The target is an AbiEi antitoxin, a transcriptional regulator from a type IV toxin-antitoxin system in Balneolaceae: MYVSKEKIDNAINVFKKHGGILRTSEALDEGIYRRTLYHMEEKGFLTKLERGVYKLSDTDMLSNPDLAIVAKKIPKAKLCLVSALDFHEMTTEIPHKVHIALPRTSRDPKLDHPPIKVYRFSGDSLTEGIEKHKVDGAEIQVYNPAKTIADCFKFRNKIGLDIAMEALAQGIEQGKASYSDIMKYAKICRVKTVIKPYLEAIAHG

The starting design is a 68-residue minibinder: REQKLAWRKRRKLFQREAYHVGGNDAQIWRAREKLDELRIAIKNEDAERVEEVEREIERLIEEFERMK

Structure prediction before any mutation:
């Protein structure tokens, strides 16, 4: 079966306009037929990163492939905890899964790759402190450094107190989080009493 | 600690390169497996294993490039 060079060239231009990576539904919304996508993958113009996510094979280097896939497949996800620490360069940990925050009321997303860990947030702890970042043409929501530190203390029993303490020390040492911002988000996350002794220990050291 | 940070940064570069040169689902899956082995080696602070897995990833990337 045949797909014209014109259709292929038009599809390549649409991919380039979007930073080289598209979800199937986004490609369809831009006027690319499913048959064109299948043909382009078969012929090597596109690489399938995940079910329903394609990239141009030869024109783009993904800066963070796993985050780009998550951003495309779960656009409401907010990068949190160890994955947000990793994003902000505030940890020596390498997350095995992509940590995302979703509302308590949302369904668990289905994603074959990368592996994800869903954490349920509500109220101001879900909505406050969000940064928006462009990663490979996809927009990802990430909690800012101070909010991430507060989250790490809230979830210290799941991720480990050592990770939370390293995040706090790194965020302050690197100038990415002020004491006042950390306490602001600690209040929102209801960990003010928990985090305060560790802040005082860093101040004396 | 600085060594762990350096390893972590280099692993990110390997991930970017492997996904760039990988042309299909199977190649990307193979890259993911090796990157996870590297993550574990870094977590264990096993410098010999880190070097070994890094060389394996380099060979994997070269293999992907030859297949393009």

Two binder helices cover the site. The first runs past the target's T92, I94 and acidic D86 toward M61, P65 and D66, while the second faces its I94, H96 and H113. All structures and binding effects here come from computational prediction, with nothing measured. Each candidate edits the best design so far, called the template.

What does R8K do to a first-helix arginine that forms salt bridges with the target's D86 and E89? Predicted affinity rises, and the edit is kept. Lysine gives up E89 but holds D86 and hydrogen-bonds to the target backbone at E93 as well as T91. Its compact charged tip may fit this spot better.

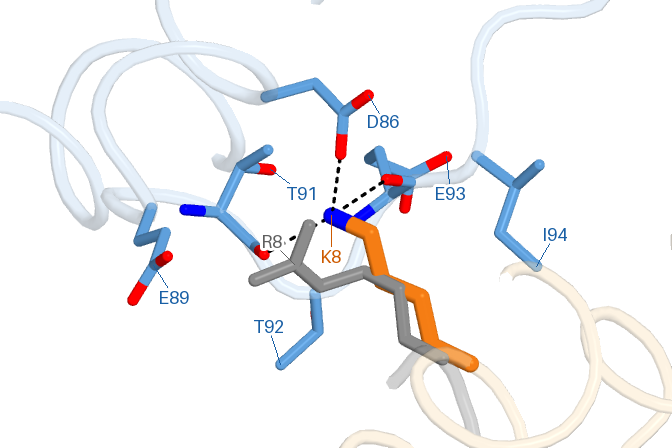
R8K beside the target's D86, E89, T91 and E93, with the old side chain gray, the new one orange and target residues blue. The close-ups each come from a single predicted structure, whose polar contacts are dashed; some don't hold up in repeat predictions, and the text doesn't count them.

How does R32L fare, replacing a second-helix arginine that hydrogen-bonds to the target's H113 and L49 backbone? It ranks far worse, and the binder cannot be placed reliably. Leucine's side chain can make neither bond, a likely cause.

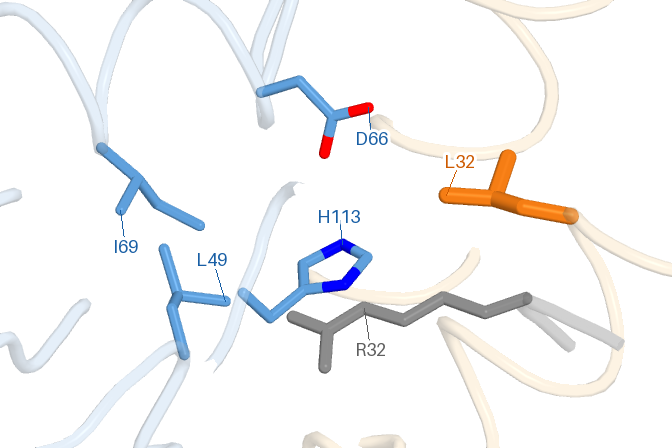
R32L, overlaid on the template's pose, near the target's L49, D66 and H113.

What about R32Y at that same arginine, together with L5F at a leucine resting on the target's T92? Computed binding goes down. Tyrosine hydrogen-bonds to the target's D66 and lies against H113 through P115, while phenylalanine adds contact with T91. Arginine's charge may be missed, though either edit could be responsible.

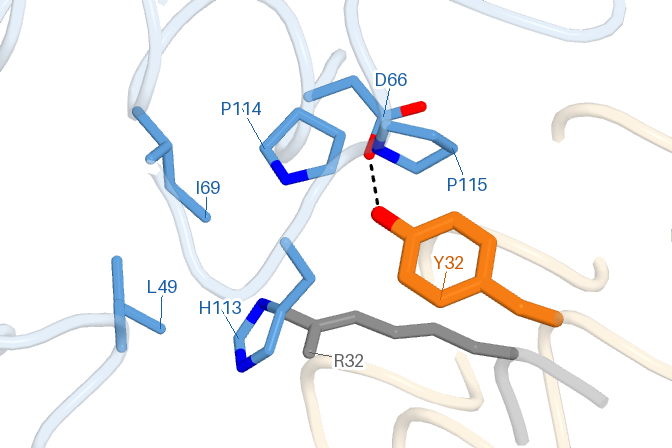
R32Y among the target's D66, H113, P114 and P115.

Does D25P matter, given that this aspartate only grazes the target's K48? The calculation favors it, and it joins the template. Proline makes just as little contact, so the interface offers no clear explanation. It may steady the start of the second helix.

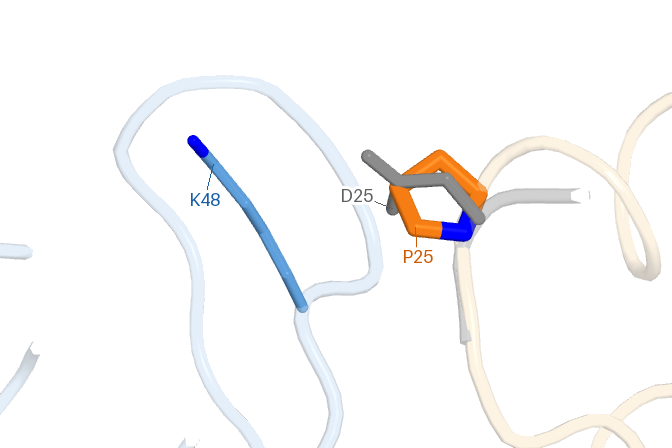
D25P next to the target's K48.

What happens with R39P, where arginine lies against the target's I94 and hydrogen-bonds to H96? Predicted affinity falls sharply. Proline has no lasting contact, and the binder's R16, Y19 and R32 lose hydrogen bonds too. This deep in a helix, proline probably distorts the backbone.

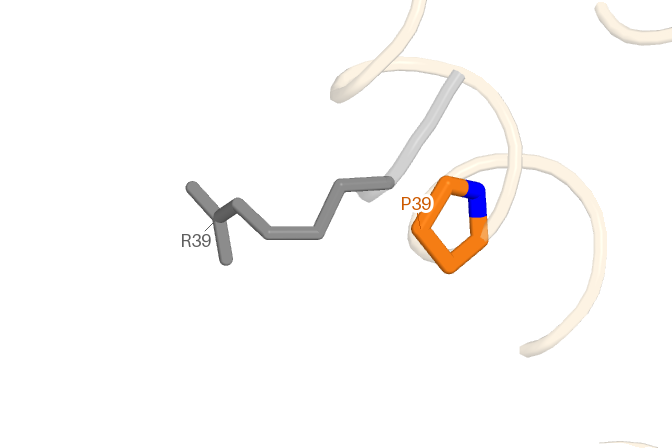
R39P, with the old binder overlaid on the new pose and no target residue close enough to draw.

And R39Q at that arginine, paired with G23L at a loop glycine skimming the target's T47? This candidate ranks far worse. Glutamine hydrogen-bonds to the target's E93, H96 and I94 backbone, but leucine finds no stable partner and the binder's R32 leaves the target's H113. The cost could lie in lost charge or lost loop flexibility.

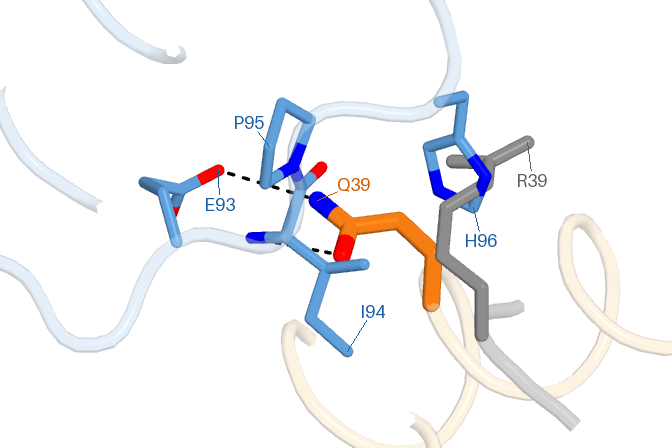
R39Q with the target's E93, I94 and H96.

What comes of combining Y19N and P25Q? The tyrosine sits on the target's P65 and hydrogen-bonds to D66, while the proline brushes K48. The pair is strongly disfavored by the calculation. Both new residues make only faint contact, and the binder shifts. Asparagine is probably too short to stand in for tyrosine, though its effect is not isolated.

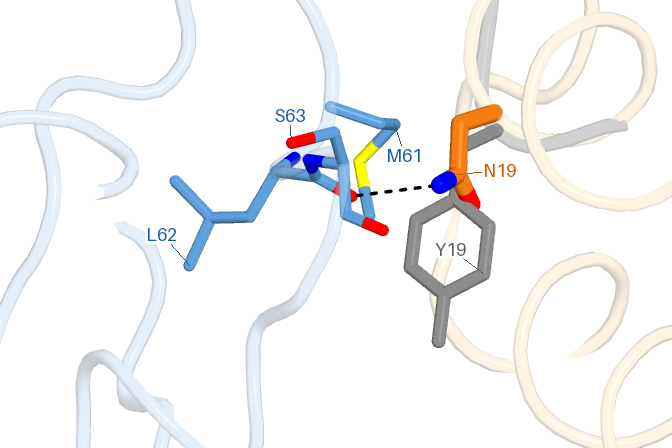
Y19N near the target's M61, L62 and S63, with the old binder overlaid on the new pose.

How about Y19L at that tyrosine, plus R11G at an arginine leaning on the target's I94? Computed binding drops steeply. Leucine retains the target's P65 but loses the D66 bond, and glycine leaves I94. Both losses may count, as may glycine's tendency to loosen helices.

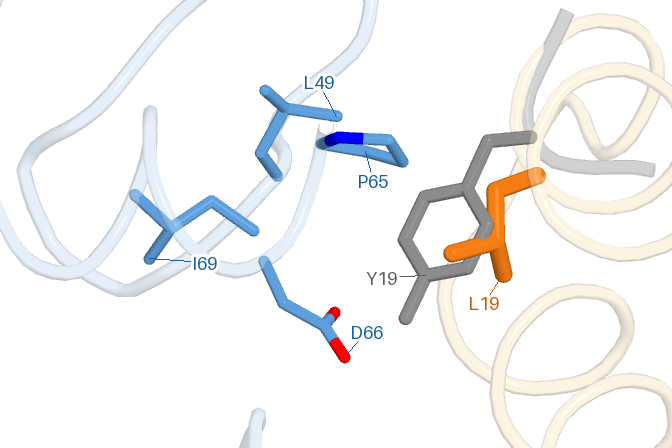
Y19L facing the target's L49, P65, D66 and I69.

What does reversing a charge with E17R do, where glutamate scarcely reaches the target's M61? The ranking is about the same, so the template stays. Arginine settles against M61, and the binder's R16 moves its hydrogen bond from the target's S63 backbone to that of L62. The added contact seems to be worth little.

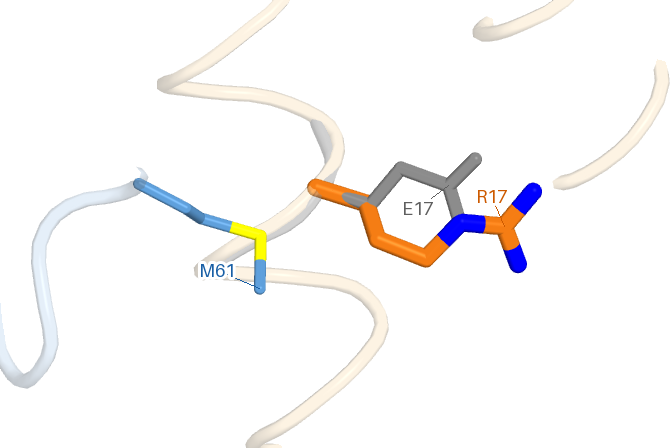
E17R beside the target's M61.

What if that glutamate takes E17F, while R16W replaces an arginine that touches the target's M61 and bonds to its S63 backbone? Predicted affinity falls a long way, and no dependable pose emerges. Two adjacent aromatic rings may crowd the site or sacrifice the backbone bond, but there are no contacts to confirm this.

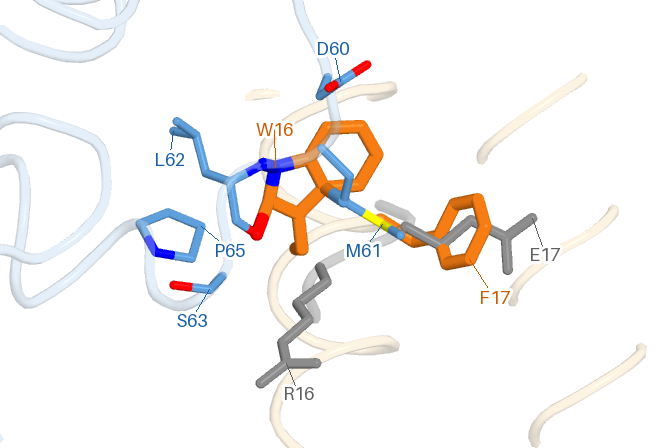
R16W and E17F near the target's M61, L62 and S63.

How do K12T and Q15M fare together? The lysine hardly meets the target's D86, whereas the glutamine rests on P65 and hydrogen-bonds to D66. The candidate ranks far worse, with no trustworthy placement. Methionine cannot replace that bond and threonine suits helices poorly, so either might be at fault.

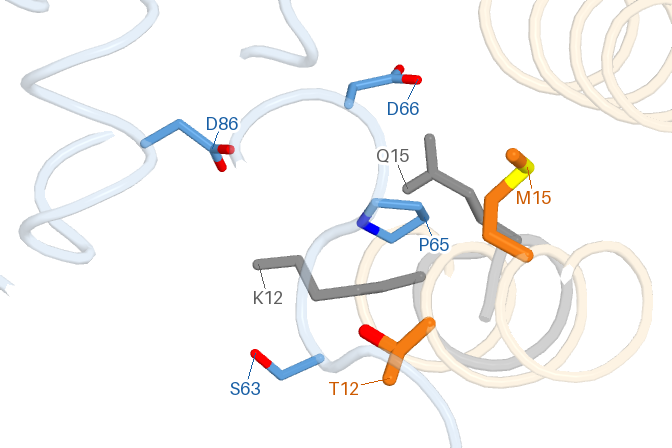
K12T and Q15M, overlaid on the template's pose, with the target's P65, D66 and D86.

What of R16Q, at the arginine on the target's M61 and S63, with P25E at the proline near its K48? Computed binding goes up, and both edits carry forward. Glutamine preserves arginine's contacts, including the backbone bond, suggesting that position needs no charge. Glutamate lies against the target's K48 despite the like charge of E41 nearby, and the binder's G23 backbone gains a bond to the target's T47. The credit cannot be divided between the edits.

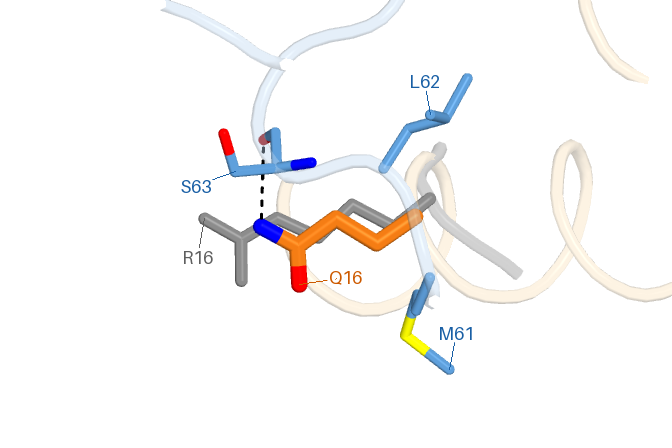
R16Q alongside the target's M61, L62 and S63.

Where does L5N lead, replacing the leucine on the target's T92? The calculation disfavors it. Asparagine only brushes the target's T91 and T92, suggesting that a larger, nonpolar side chain covers this patch better.

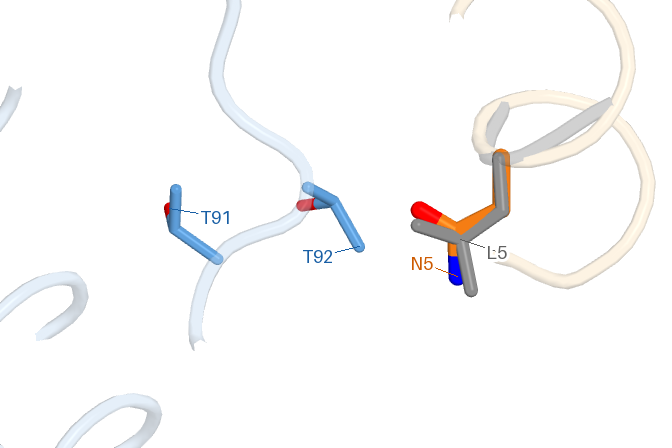
L5N by the target's T91 and T92.

What about K8M with W29G? The lysine holds the target's D86 and nearby backbone, and the tryptophan lies over D112 and H113. This pair ranks worse. Methionine touches the target's T92 and I94 without any polar bonds, and glycine makes no consistent contact. Either loss could explain the result.

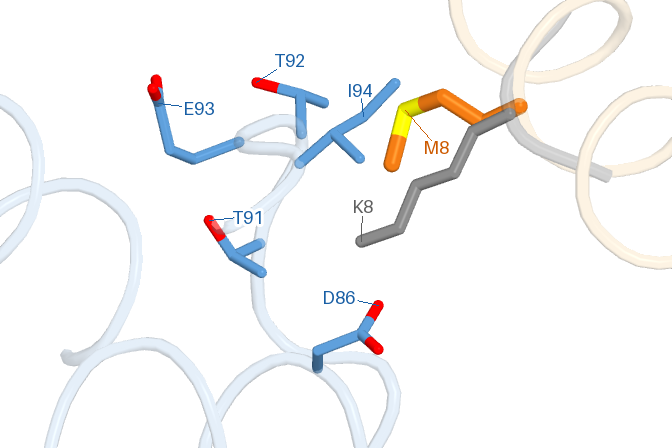
K8M among the target's D86, T91, T92, E93 and I94.

Does it help to make W29L at that tryptophan, along with G22A at a loop glycine grazing the target's T47? Predicted affinity rises, and this becomes the template. Alanine still only grazes T47. Leucine keeps contact with the target's H113, which gains a hydrogen bond from the binder's E25, although bonds to the target's T47 and L49 disappear. The smaller side chain may make room for E25, but alanine could also contribute.

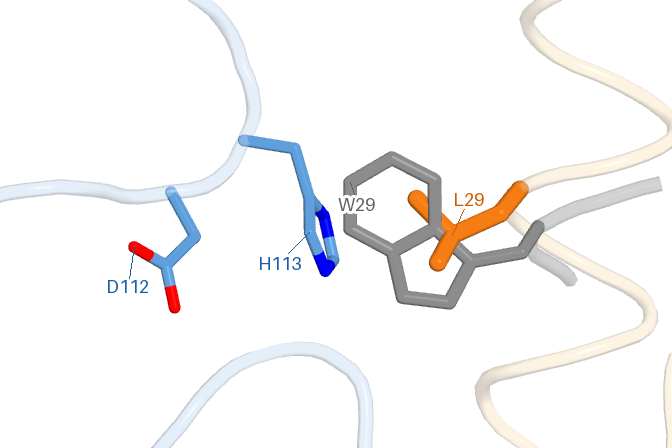
W29L beside the target's D112 and H113.

What does E17W do at the glutamate on the fringe of the target's M61? Computed binding is essentially unchanged, and the edit is not kept. Tryptophan rests on M61 as arginine does, again suggesting that extra contact here adds little.

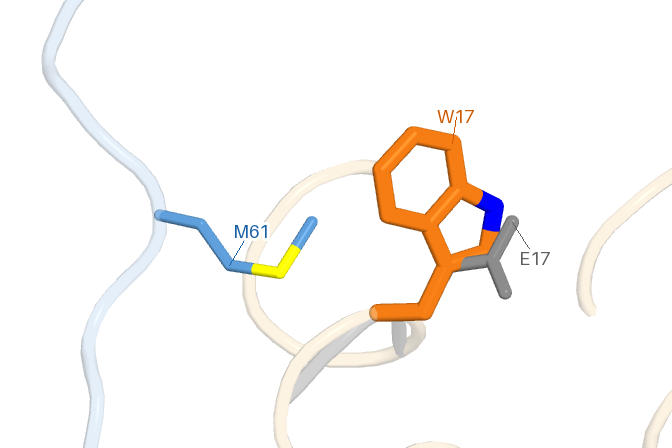
E17W next to the target's M61.

The best design carries R8K, R16Q, G22A, D25E and W29L. It ranks far better than the start and has a confidently predicted interface: REQKLAWKKRRKLFQQEAYHVAGNEAQILRAREKLDELRIAIKNEDAERVEEVEREIERLIEEFERMK

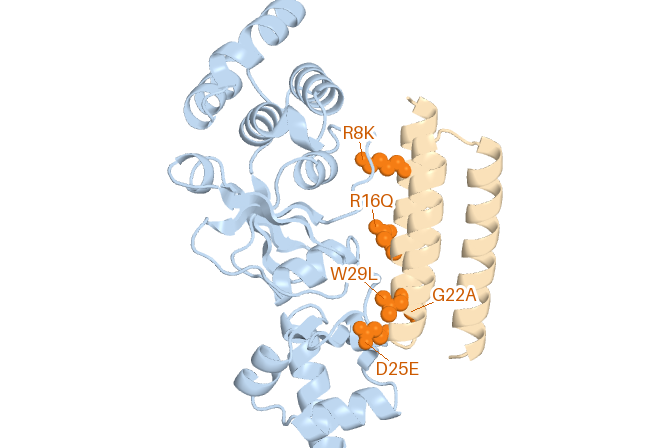
The final complex, with the target pale blue, the binder pale orange and side chains that differ from the start as orange spheres.

On the binder's first helix, the predictions favor leucine at 5 against the target's T92, and lysine at 8 for its D86 and nearby backbone. The best design also keeps the binder's Q15 and Y19, which both cover the target's P65 and hydrogen-bond to D66, and a hydrogen-bonding glutamine at 16 for the target's S63 backbone. The evidence for these three comes from paired edits.

On the second helix, the predictions favor arginine at 32, between the target's D66 and H113, and at 39, over its I94 and H96. Glutamate at 25 and leucine at 29 complete the contacts around the target's H113, while extra bulk at binder position 17 brings no clear gain. The things to avoid appear to be mid-helix proline, glycine in place of helical contact residues, and nonpolar replacements for side chains that hydrogen-bond to the target.